Target, an HxlR-type helix-turn-helix domain protein from Mammaliicoccus: MTSINEVKIEQNINHLIQNYGIQLLNYMSDCERDEKALLSVFDKVDDQIIKASLELLKQNNLINIRTEEIMPPNIYYHLTKDGELILQMIYKFESLNFE

Starting binder, an 85-residue minibinder: EEEREKKANKELKAYAKRKIAEIADRLIKNAKDSEEAKRIKRLYLFSVAYFTKNFEKYGKKGDLVEFVENAIEEIEEALEEFVKN

The predicted pose of the binder on its target:
């Protein structure tokens, strides 16, 4: 039986899988991405859905932010080490499909 | 016949989740502090959720038992790499 905290974490992860969390991780696989470029790539998706998934990724320590000190400030997203490792696991999983 | 196949798939999924939980529990017990244990638990929960949501997709392409055993190995490797930092 899982604790209440584990149920909430599992629900957040399920949300990410269903709401572009994997695609967001993949987009950051080789460099940091500014928020405007990121939202532009996902322009057919409601910005609020993407921003919610980014927040969940950050809350789960899979990405982090860097704020550029200009006017107005730019926000950049990058993978943490944990985010890189999860993305590597996902790539290995997809290779098991053999297609 | 469809009922039997769904029951077998449910049992196989439960087996995989149990094996992944055993691996995570071992690593959490050996964690150096509570923060590392939380980190391992987070990755474990991600692995189970990702496996569960993609279970039927991967099973349609071949031997589901072989897929499950390979998936358990990949998750074990990922969790062990996570512990190494």
């Amino acid at each position: 039986m899982t604790s209440i905290n584990e149920v909430k974490i599992e629900q957040n992860i399920n949300h990410l899988i269903q709401n572009y969390g994997i695609q967001l991780l993949n987009y950051m696989s080789d460099c940091e991405r500014d928020e405007k470029a990121l939202l532009s790539v996902f322009d057919k998706v409601d910005d609020q859905i993407i921003k919610a998934s980014l927040e969940l990724l950050k809350q789960n320590n899979l990405i982090n932010i860097r704020t550029e000190e200009i006017m107005p400030p730019n926000i950049y997203y990058h993978l943490t080490k944990d985010g890189e490792l999860i993305l590597q696991m996902i790539y290995k999983f997809e290779s098991l499909n053999f297609e | 016949e469809e009922e039997r196949e769904k029951k077998a798939n449910k049992e196989l999924k439960a087996y995989a989740k149990r094996k992944i939980a055993e691996i995570a529990d071992r690593l959490i017990k050996n964690a150096k502090d509570s923060e590392e244990a939380k980190r391992i638990k987070r990755l474990y929960l991600f692995s189970v959720a990702y496996f569960t949501k993609n279970f039927e997709k991967y099973g349609k392409k071949g031997d589901l038992v072989e897929f499950v055993e390979n998936a358990i190995e990949e998750i074990e490797e990922a969790l062990e790499e996570f512990v190494k930092n």

The site is a mostly helical face of the target. Ile9, Ile13, Ile17, Ile22, Ile86, Met89, Ile90, Phe93 and Leu96 form a hydrophobic stretch, bordered by polar residues such as Glu6, Asn60, Asp82, Lys92 and Asn97. The binder covers it with its second and third helices.

None of these binders has been made or assayed, so every structure and binding effect here is a prediction. Each mutant is compared with the parent sequence, meaning the best design up to that point.

## Mutant 1: Arg39Met + Leu45Ile + Lys57Arg

Applied to the parent sequence, Arg39Met + Leu45Ile + Lys57Arg is predicted to strongly disfavor binding. In the parent's second helix, Arg39 forms a salt bridge with target Asp82, Leu45 rests against target Glu6 and Ile9, and Lys57 only grazes the target. The mutant has no reliable docked structure. Methionine cannot make the salt bridge, and β-branched isoleucine may fit differently, but their effects can't be separated.

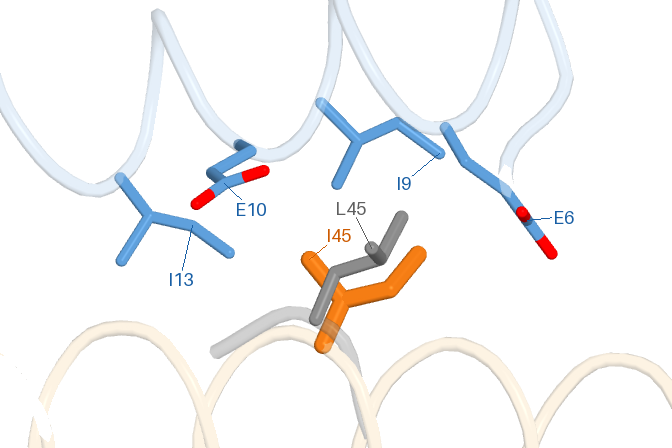
Leu45Ile near target Glu6, Ile9, Glu10 and Ile13, with the old side chain gray, the new one orange and target residues blue. In every panel, a dashed line is a polar contact in that particular model; the text follows the consensus of the predictions, so the two can differ.

## Mutant 2: Arg39Gln

Arg39Gln makes predicted binding weaker, and again the binder can't be placed with confidence. Glutamine can form hydrogen bonds, but it is shorter than arginine and uncharged. Since this is a lone mutation, losing the pairing with target Asp82 is a reasonable explanation.

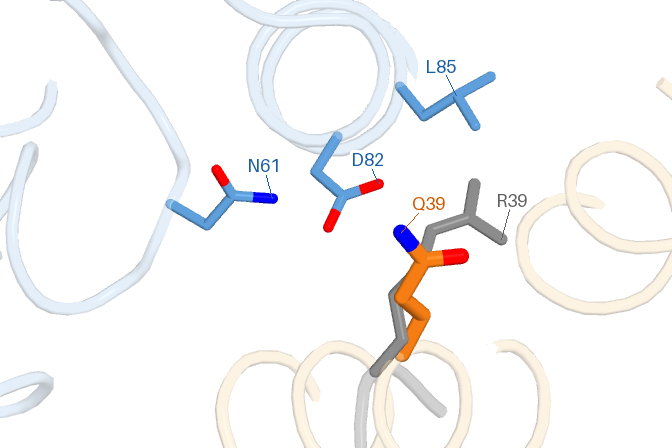
Arg39Gln with target Asn61, Asp82 and Leu85.

## Mutant 3: Phe46Ser + Ser47Glu + Glu81Asp

With Phe46Ser + Ser47Glu + Glu81Asp, the predicted affinity for the target falls steeply. The parent's Phe46 sits among target Ile13, Ile22 and Ile86, Ser47 meets target Met89, and Glu81 just brushes target Leu85. No trustworthy complex emerges. I suspect that removing a large ring and adding a charge next door both suit this greasy surface poorly.

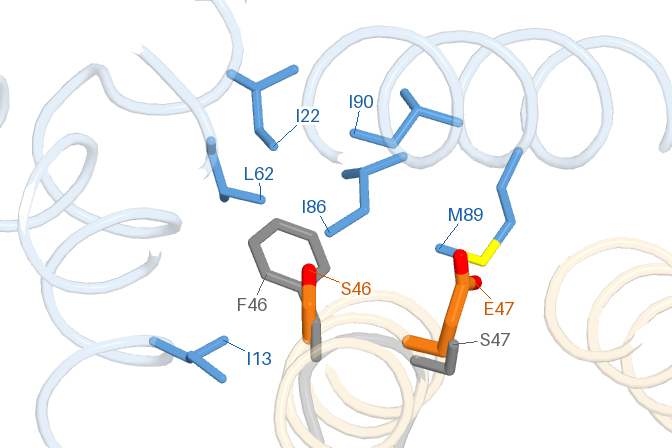
Phe46Ser + Ser47Glu laid onto the parent's pose, with target Ile13, Ile22, Ile86, Met89 and Ile90.

## Mutant 4: Lys38Gln + Gly62Asp + Phe82Leu

Lys38Gln + Gly62Asp + Phe82Leu is modelled as likely to bind more tightly than the parent sequence. Binder Gln38 now skims target Asn5, where lysine had no steady partner. Binder position 62, in a loop, makes no lasting contact either way. On the third helix, Leu82 keeps the old phenylalanine's contact with target Leu85 but gives up the one with target Asp82. These small shifts don't explain the gain well. All three mutations go into the new parent.

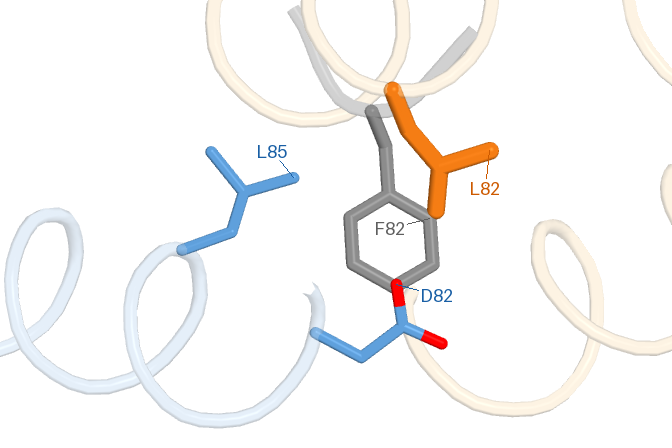
Binder Phe82Leu beside target Asp82 and Leu85.

## Mutant 5: Arg42Leu + Leu43Trp

I'd call Arg42Leu + Leu43Trp a heavy loser for predicted binding. In the parent, Arg42 lies along target Asn60 and hydrogen-bonds to its backbone, while Leu43 contacts target Ile86. The mutant's placement is too uncertain to read. Leucine can't make that hydrogen bond and tryptophan may be too bulky, but neither is tested alone.

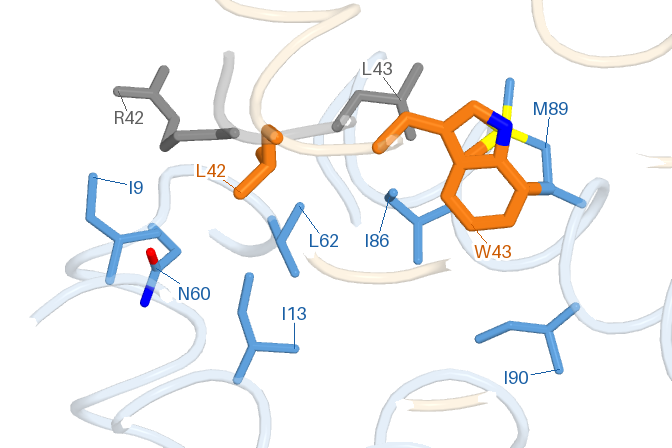
Arg42Leu + Leu43Trp with target Ile9, Ile13, Asn60, Leu62 and Ile86.

## Mutant 6: Lys41Met + Glu81Ser

Applied to the parent sequence, Lys41Met + Glu81Ser disfavors binding in the prediction. Binder Met41 touches target Glu6 and Ile9, but loses lysine's salt bridge to Glu6. Ser81 hardly reaches target Leu85, which the longer glutamate leaned against, and binder Phe46 loses target Ile90. The new hydrophobic contact apparently doesn't repay these losses.

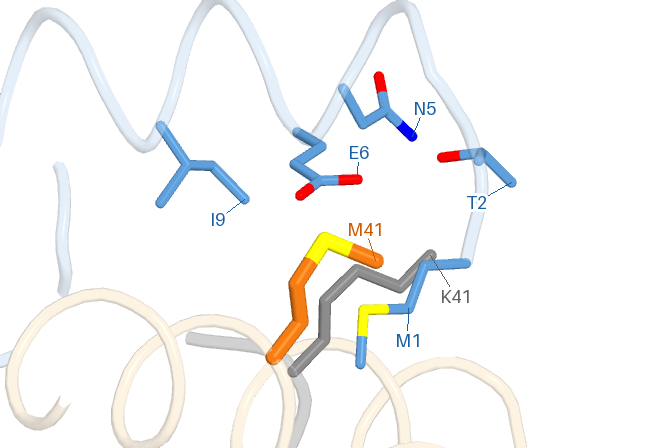
Lys41Met with target Asn5, Glu6 and Ile9.

## Mutant 7: Glu74Ile

Glu74Ile makes computed binding stronger. On the binder's third helix, glutamate contacted only target Lys92. Isoleucine keeps that contact and adds target Met89, Phe93 and Leu96, while binder Phe46 also picks up Met89.

Glutamate beside a lysine looks sensible on paper, but the surroundings here are mostly nonpolar, including the lysine's own carbon chain. Isoleucine probably wins by covering that surface. It joins the parent sequence.

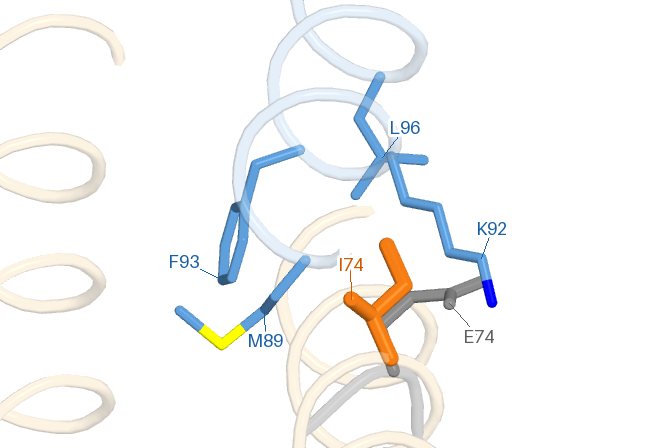
Glu74Ile among target Met89, Lys92, Phe93 and Leu96.

## Mutant 8: Arg39Lys + Phe51Asp

With Arg39Lys + Phe51Asp, the expected affinity drops a long way, and no dependable bound structure is found. Lysine retains the charge that binder Arg39 offers target Asp82, though with different reach and geometry. Aspartate replaces a ring that rested against target Phe93 with a carboxylate. That looks like the harsher change, so I wouldn't conclude that lysine fails at 39.

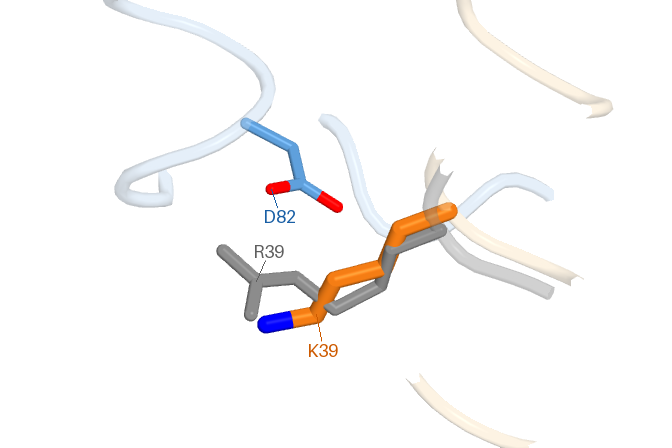
Arg39Lys opposite target Asp82.

## Mutant 9: Tyr50Leu

Tyr50Leu comes out roughly level with the parent sequence in predicted binding. Binder Tyr50 contacts target Ile22, Ile90 and Phe93 and hydrogen-bonds to Glu94. Leucine keeps Ile90 and Phe93, trades Ile22 for Met89, and drops the hydrogen bond. Binder Phe46 and Ala78 also lose some packing. Hydrophobic coverage seems to matter more here than the hydroxyl. The parent keeps tyrosine.

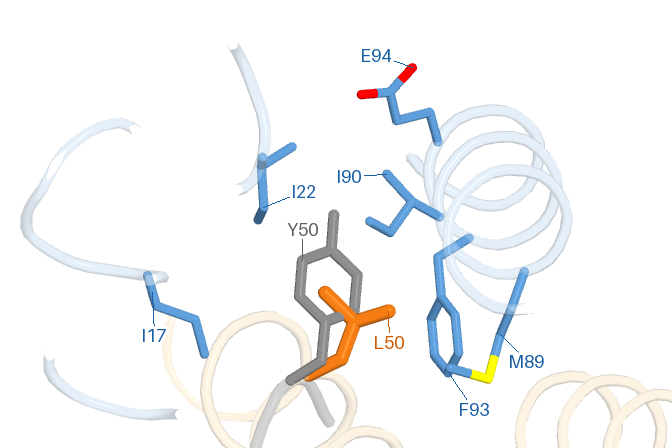
Tyr50Leu with target Ile22, Met89, Ile90, Phe93 and Glu94.

## Mutant 10: Glu77Met

I'd call Glu77Met neutral for predicted binding. Binder Glu77 forms a salt bridge with target Lys92, which methionine only brushes, and binder Phe46 loses target Met89. Exposed salt bridges often contribute little because water competes for both charges, and that may apply here. Glu77 stays.

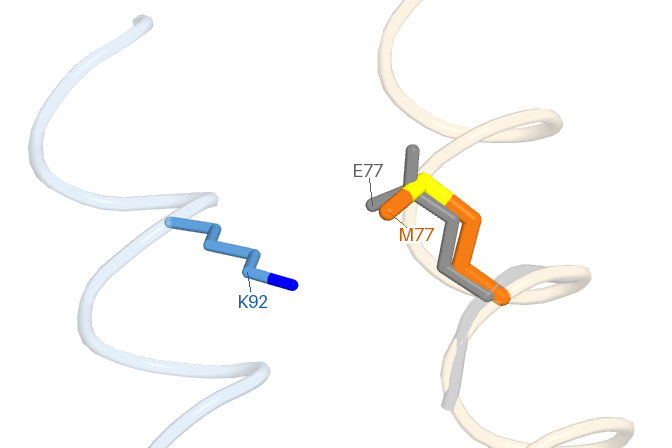
Glu77Met next to target Lys92.

## Mutant 11: Lys61Arg + Phe67Tyr

Applied to the parent sequence, Lys61Arg + Phe67Tyr is predicted to favor binding. Binder Tyr67 keeps phenylalanine's contact with target Leu96 and adds packing and a hydrogen bond with target Asn97. In the binder's loop, Arg61 loses lysine's hydrogen bond to the Leu96 backbone and only grazes target Leu96, Asn97 and Glu99. Binder Tyr50's bond to target Glu94 also goes.

Tyrosine suits a spot where nonpolar surface meets a polar rim, but the pair shares the credit. Both are carried forward.

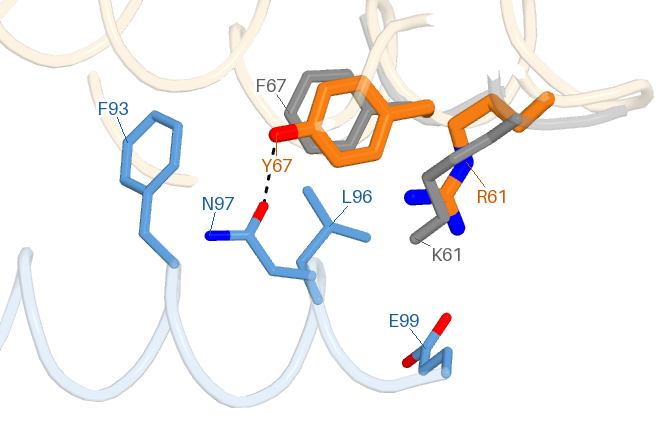
Lys61Arg + Phe67Tyr with target Phe93, Leu96, Asn97 and Glu99.

## Mutant 12: Arg39Asn + Arg42Ala

Arg39Asn + Arg42Ala makes modelled binding weaker. Binder Asn39 hardly reaches target Asp82, so the salt bridge is gone. Ala42 gives up target Asn60 and finds no replacement. Nearby packing reshuffles, with binder Ala49 and Tyr50 gaining contacts while Leu45 and Ser47 lose some. The result fits the earlier cost of removing Arg39's charge, though alanine may contribute.

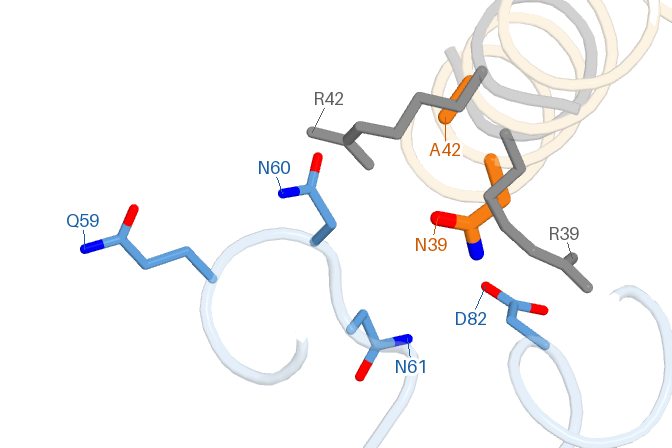
Arg39Asn + Arg42Ala with target Asn60, Asn61 and Asp82.

## Mutant 13: Phe46Tyr + Ser47Tyr + Asn85Gln

With Phe46Tyr + Ser47Tyr + Asn85Gln, the computed affinity falls. Binder Tyr46 keeps target Ile13 and Ile86 but leaves Met89 and Ile90 for Ile9, Leu62 and Asn60, hydrogen-bonding to the last. Tyr47 adds target Ile86 to serine's Met89 contact, and the binder's terminal residue stays marginal. Elsewhere, the salt bridge from binder Lys41 to target Glu6 disappears amid other shifts.

The hydroxyl or the bulky new neighbor may draw ring 46 out of its hydrophobic seat. New contacts don't guarantee a better fit.

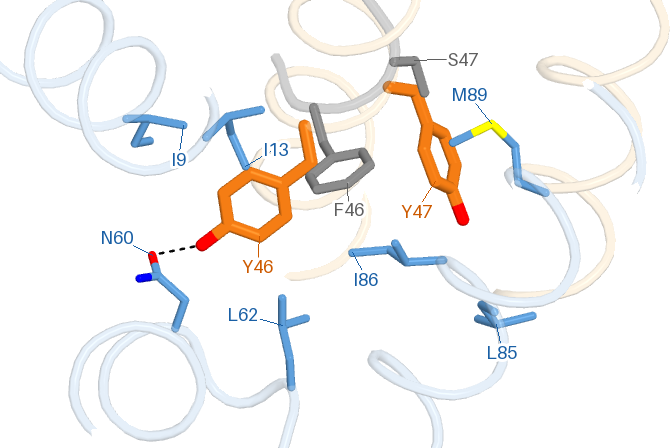
Phe46Tyr + Ser47Tyr with target Ile9, Ile13, Asn60, Leu62, Ile86 and Met89.

## Mutant 14: Arg42Val

Arg42Val is predicted to bind more tightly than the parent sequence. Binder position 42 switches from target Asn60 to target Ile9, and the gain comes despite binder Lys41 losing its salt bridge with target Glu6. A compact hydrophobic side chain seems to suit the Ile9 surface. Leucine and alanine here came with other mutations that could account for their losses. Val42 enters the parent.

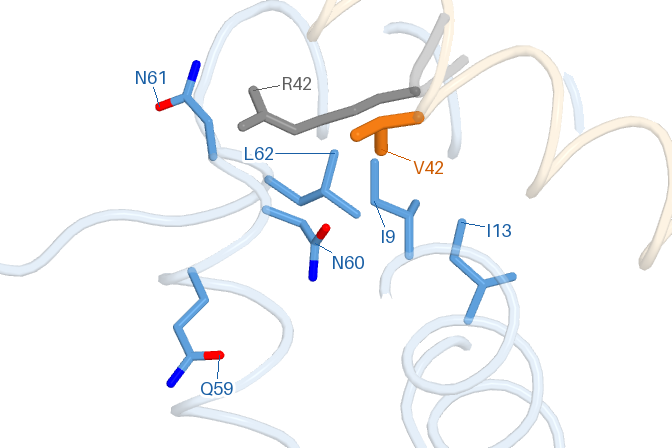
Arg42Val with target Ile9, Ile13, Asn60 and Leu62.

## Mutant 15: Phe46Leu

I'd call Phe46Leu a loser for expected binding. The parent's Phe46 now spans target Ile13, Ile17, Ile22, Ile86 and Ile90, whereas leucine reaches only Ile13 and Ile86. Being hydrophobic appears not to be enough: the side chain probably needs the ring's breadth to fill this isoleucine-lined pocket.

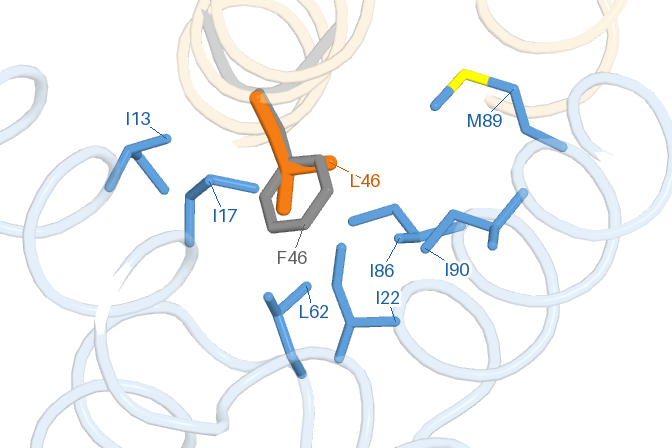
Phe46Leu among target Ile13, Ile17, Ile22, Ile86 and Ile90.

## Mutant 16: Phe46Tyr + Ile75Arg + Leu82Phe

Applied to the parent sequence, Phe46Tyr + Ile75Arg + Leu82Phe heavily disfavors predicted binding, leaving no credible docked arrangement. Tyrosine brings a hydroxyl to the isoleucine pocket, arginine puts a charge where binder Ile75 met target Phe93, and binder position 82 reverts to its original ring near target Leu85. The first two are plausible culprits, but none is isolated.

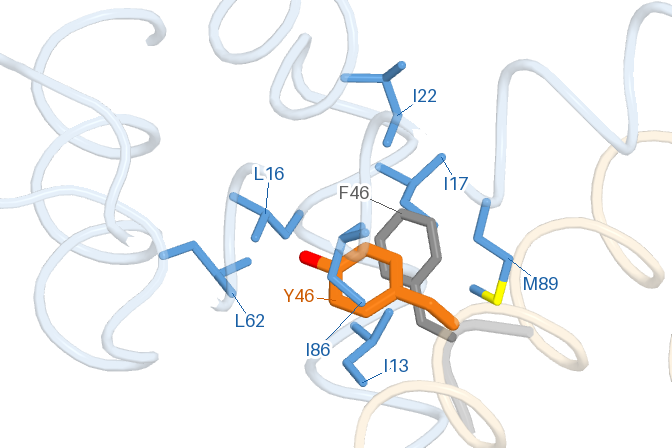
Phe46Tyr with target Ile13, Ile17, Ile22, Leu62 and Ile86.

## Mutant 17: Ser47Thr + Lys53Glu

Ser47Thr + Lys53Glu makes predicted binding weaker. Binder Thr47 meets target Met89 as serine did, and position 53 still only skims target Ile17. The one visible loss is binder Tyr67's packing with target Asn97, so the contacts explain little. Threonine's branch could crowd the interface, or the new negative charge could be unwelcome near an acidic target.

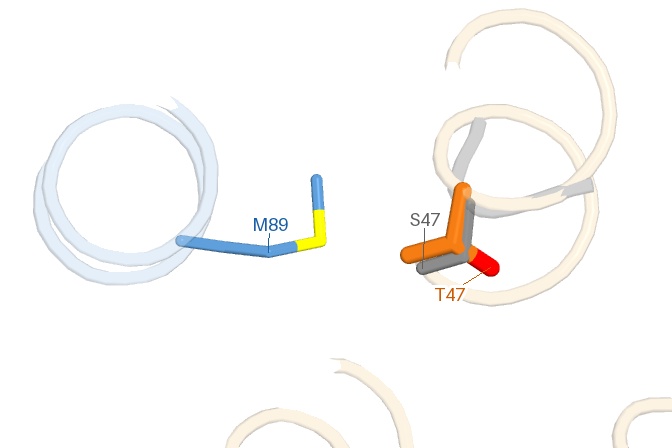
Ser47Thr against target Met89.

## Mutant 18: Tyr50Leu + Ile74Val

With Tyr50Leu + Ile74Val, the modelled affinity stays about where it was. Binder Leu50 again swaps target Ile22 for Met89. Val74 keeps target Met89, Lys92 and Phe93 but falls short of Leu96. Binder Phe46 exchanges target Ile22 and Ile90 for Leu62, and binder Tyr58 gains target Phe98. Both mutated positions seem to tolerate a smaller hydrophobic residue. The parent is unchanged.

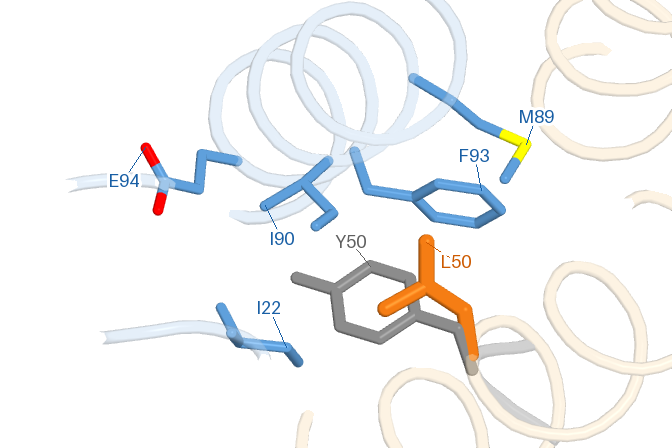
Tyr50Leu with target Ile22, Met89, Ile90 and Phe93.

## Mutant 19: Val42Thr + Phe46Leu + Tyr58Arg

Val42Thr + Phe46Leu + Tyr58Arg is expected to bind far more loosely than the parent sequence. Binder Thr42 turns from target Ile9 to Asn60, and Leu46 again reaches only target Ile13 and Ile86. Arg58 hydrogen-bonds to the backbone of target Leu96, but both it and binder Tyr67 lose hold of target Asn97. Phe46Leu already hurts alone, and the other two probably deepen the loss.

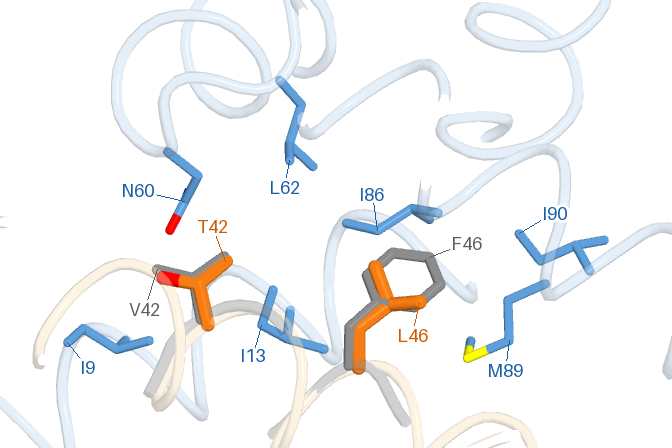
Val42Thr + Phe46Leu with target Ile9, Ile13, Asn60, Ile86 and Ile90.

## The final design

The best design is mutant 14, which carries Lys38Gln + Arg42Val + Lys61Arg + Gly62Asp + Phe67Tyr + Glu74Ile + Phe82Leu. It is predicted to bind far better than the starting binder, with a confidently modelled interface.

Final sequence: EEEREKKANKELKAYAKRKIAEIADRLIKNAKDSEEAQRIKVLYLFSVAYFTKNFEKYGKRDDLVEYVENAIEIIEEALEELVKN

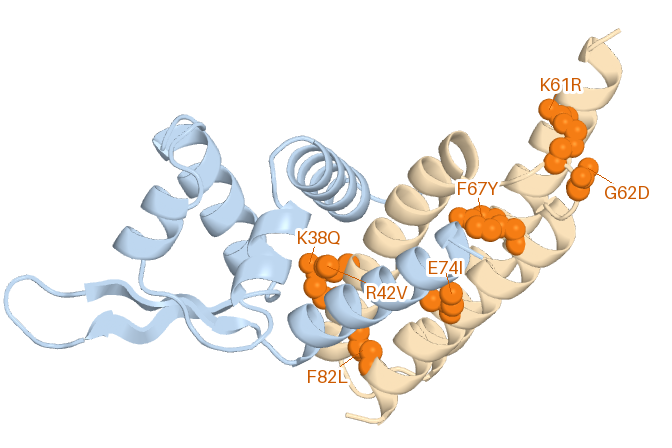
The final complex, with the target pale blue, the binder pale orange and side chains that differ from the start as orange spheres.

## What this target wants

The predictions favor broad hydrophobic coverage from both binder helices. Phenylalanine at binder position 46 fills the target's isoleucine pocket, and every mutant that replaces it does worse. Binder Tyr50, Phe51, Ala71, Ile74 and Ile75 surround target Phe93, with leucine tolerated at 50 and, alongside it, valine at 74. The two isolated gains, Glu74Ile and Arg42Val, both replace a charged residue with a branched hydrophobic one facing nonpolar target surface.

At the rim, the predictions favor arginine at binder position 39, paired with target Asp82. Tyr67 with Arg61 is also favored, with the tyrosine hydrogen-bonding to target Asn97. Other polar links look more expendable, including binder Glu77 to target Lys92 and binder Tyr50 to target Glu94.

The clearest things to avoid are shrinking binder Phe46 and removing Arg39's charge. I'd also avoid a hydroxyl at binder position 46, charges at 47, 51 or 75, and extra bulk at 43 or 47, though those predicted penalties all come from combined mutations.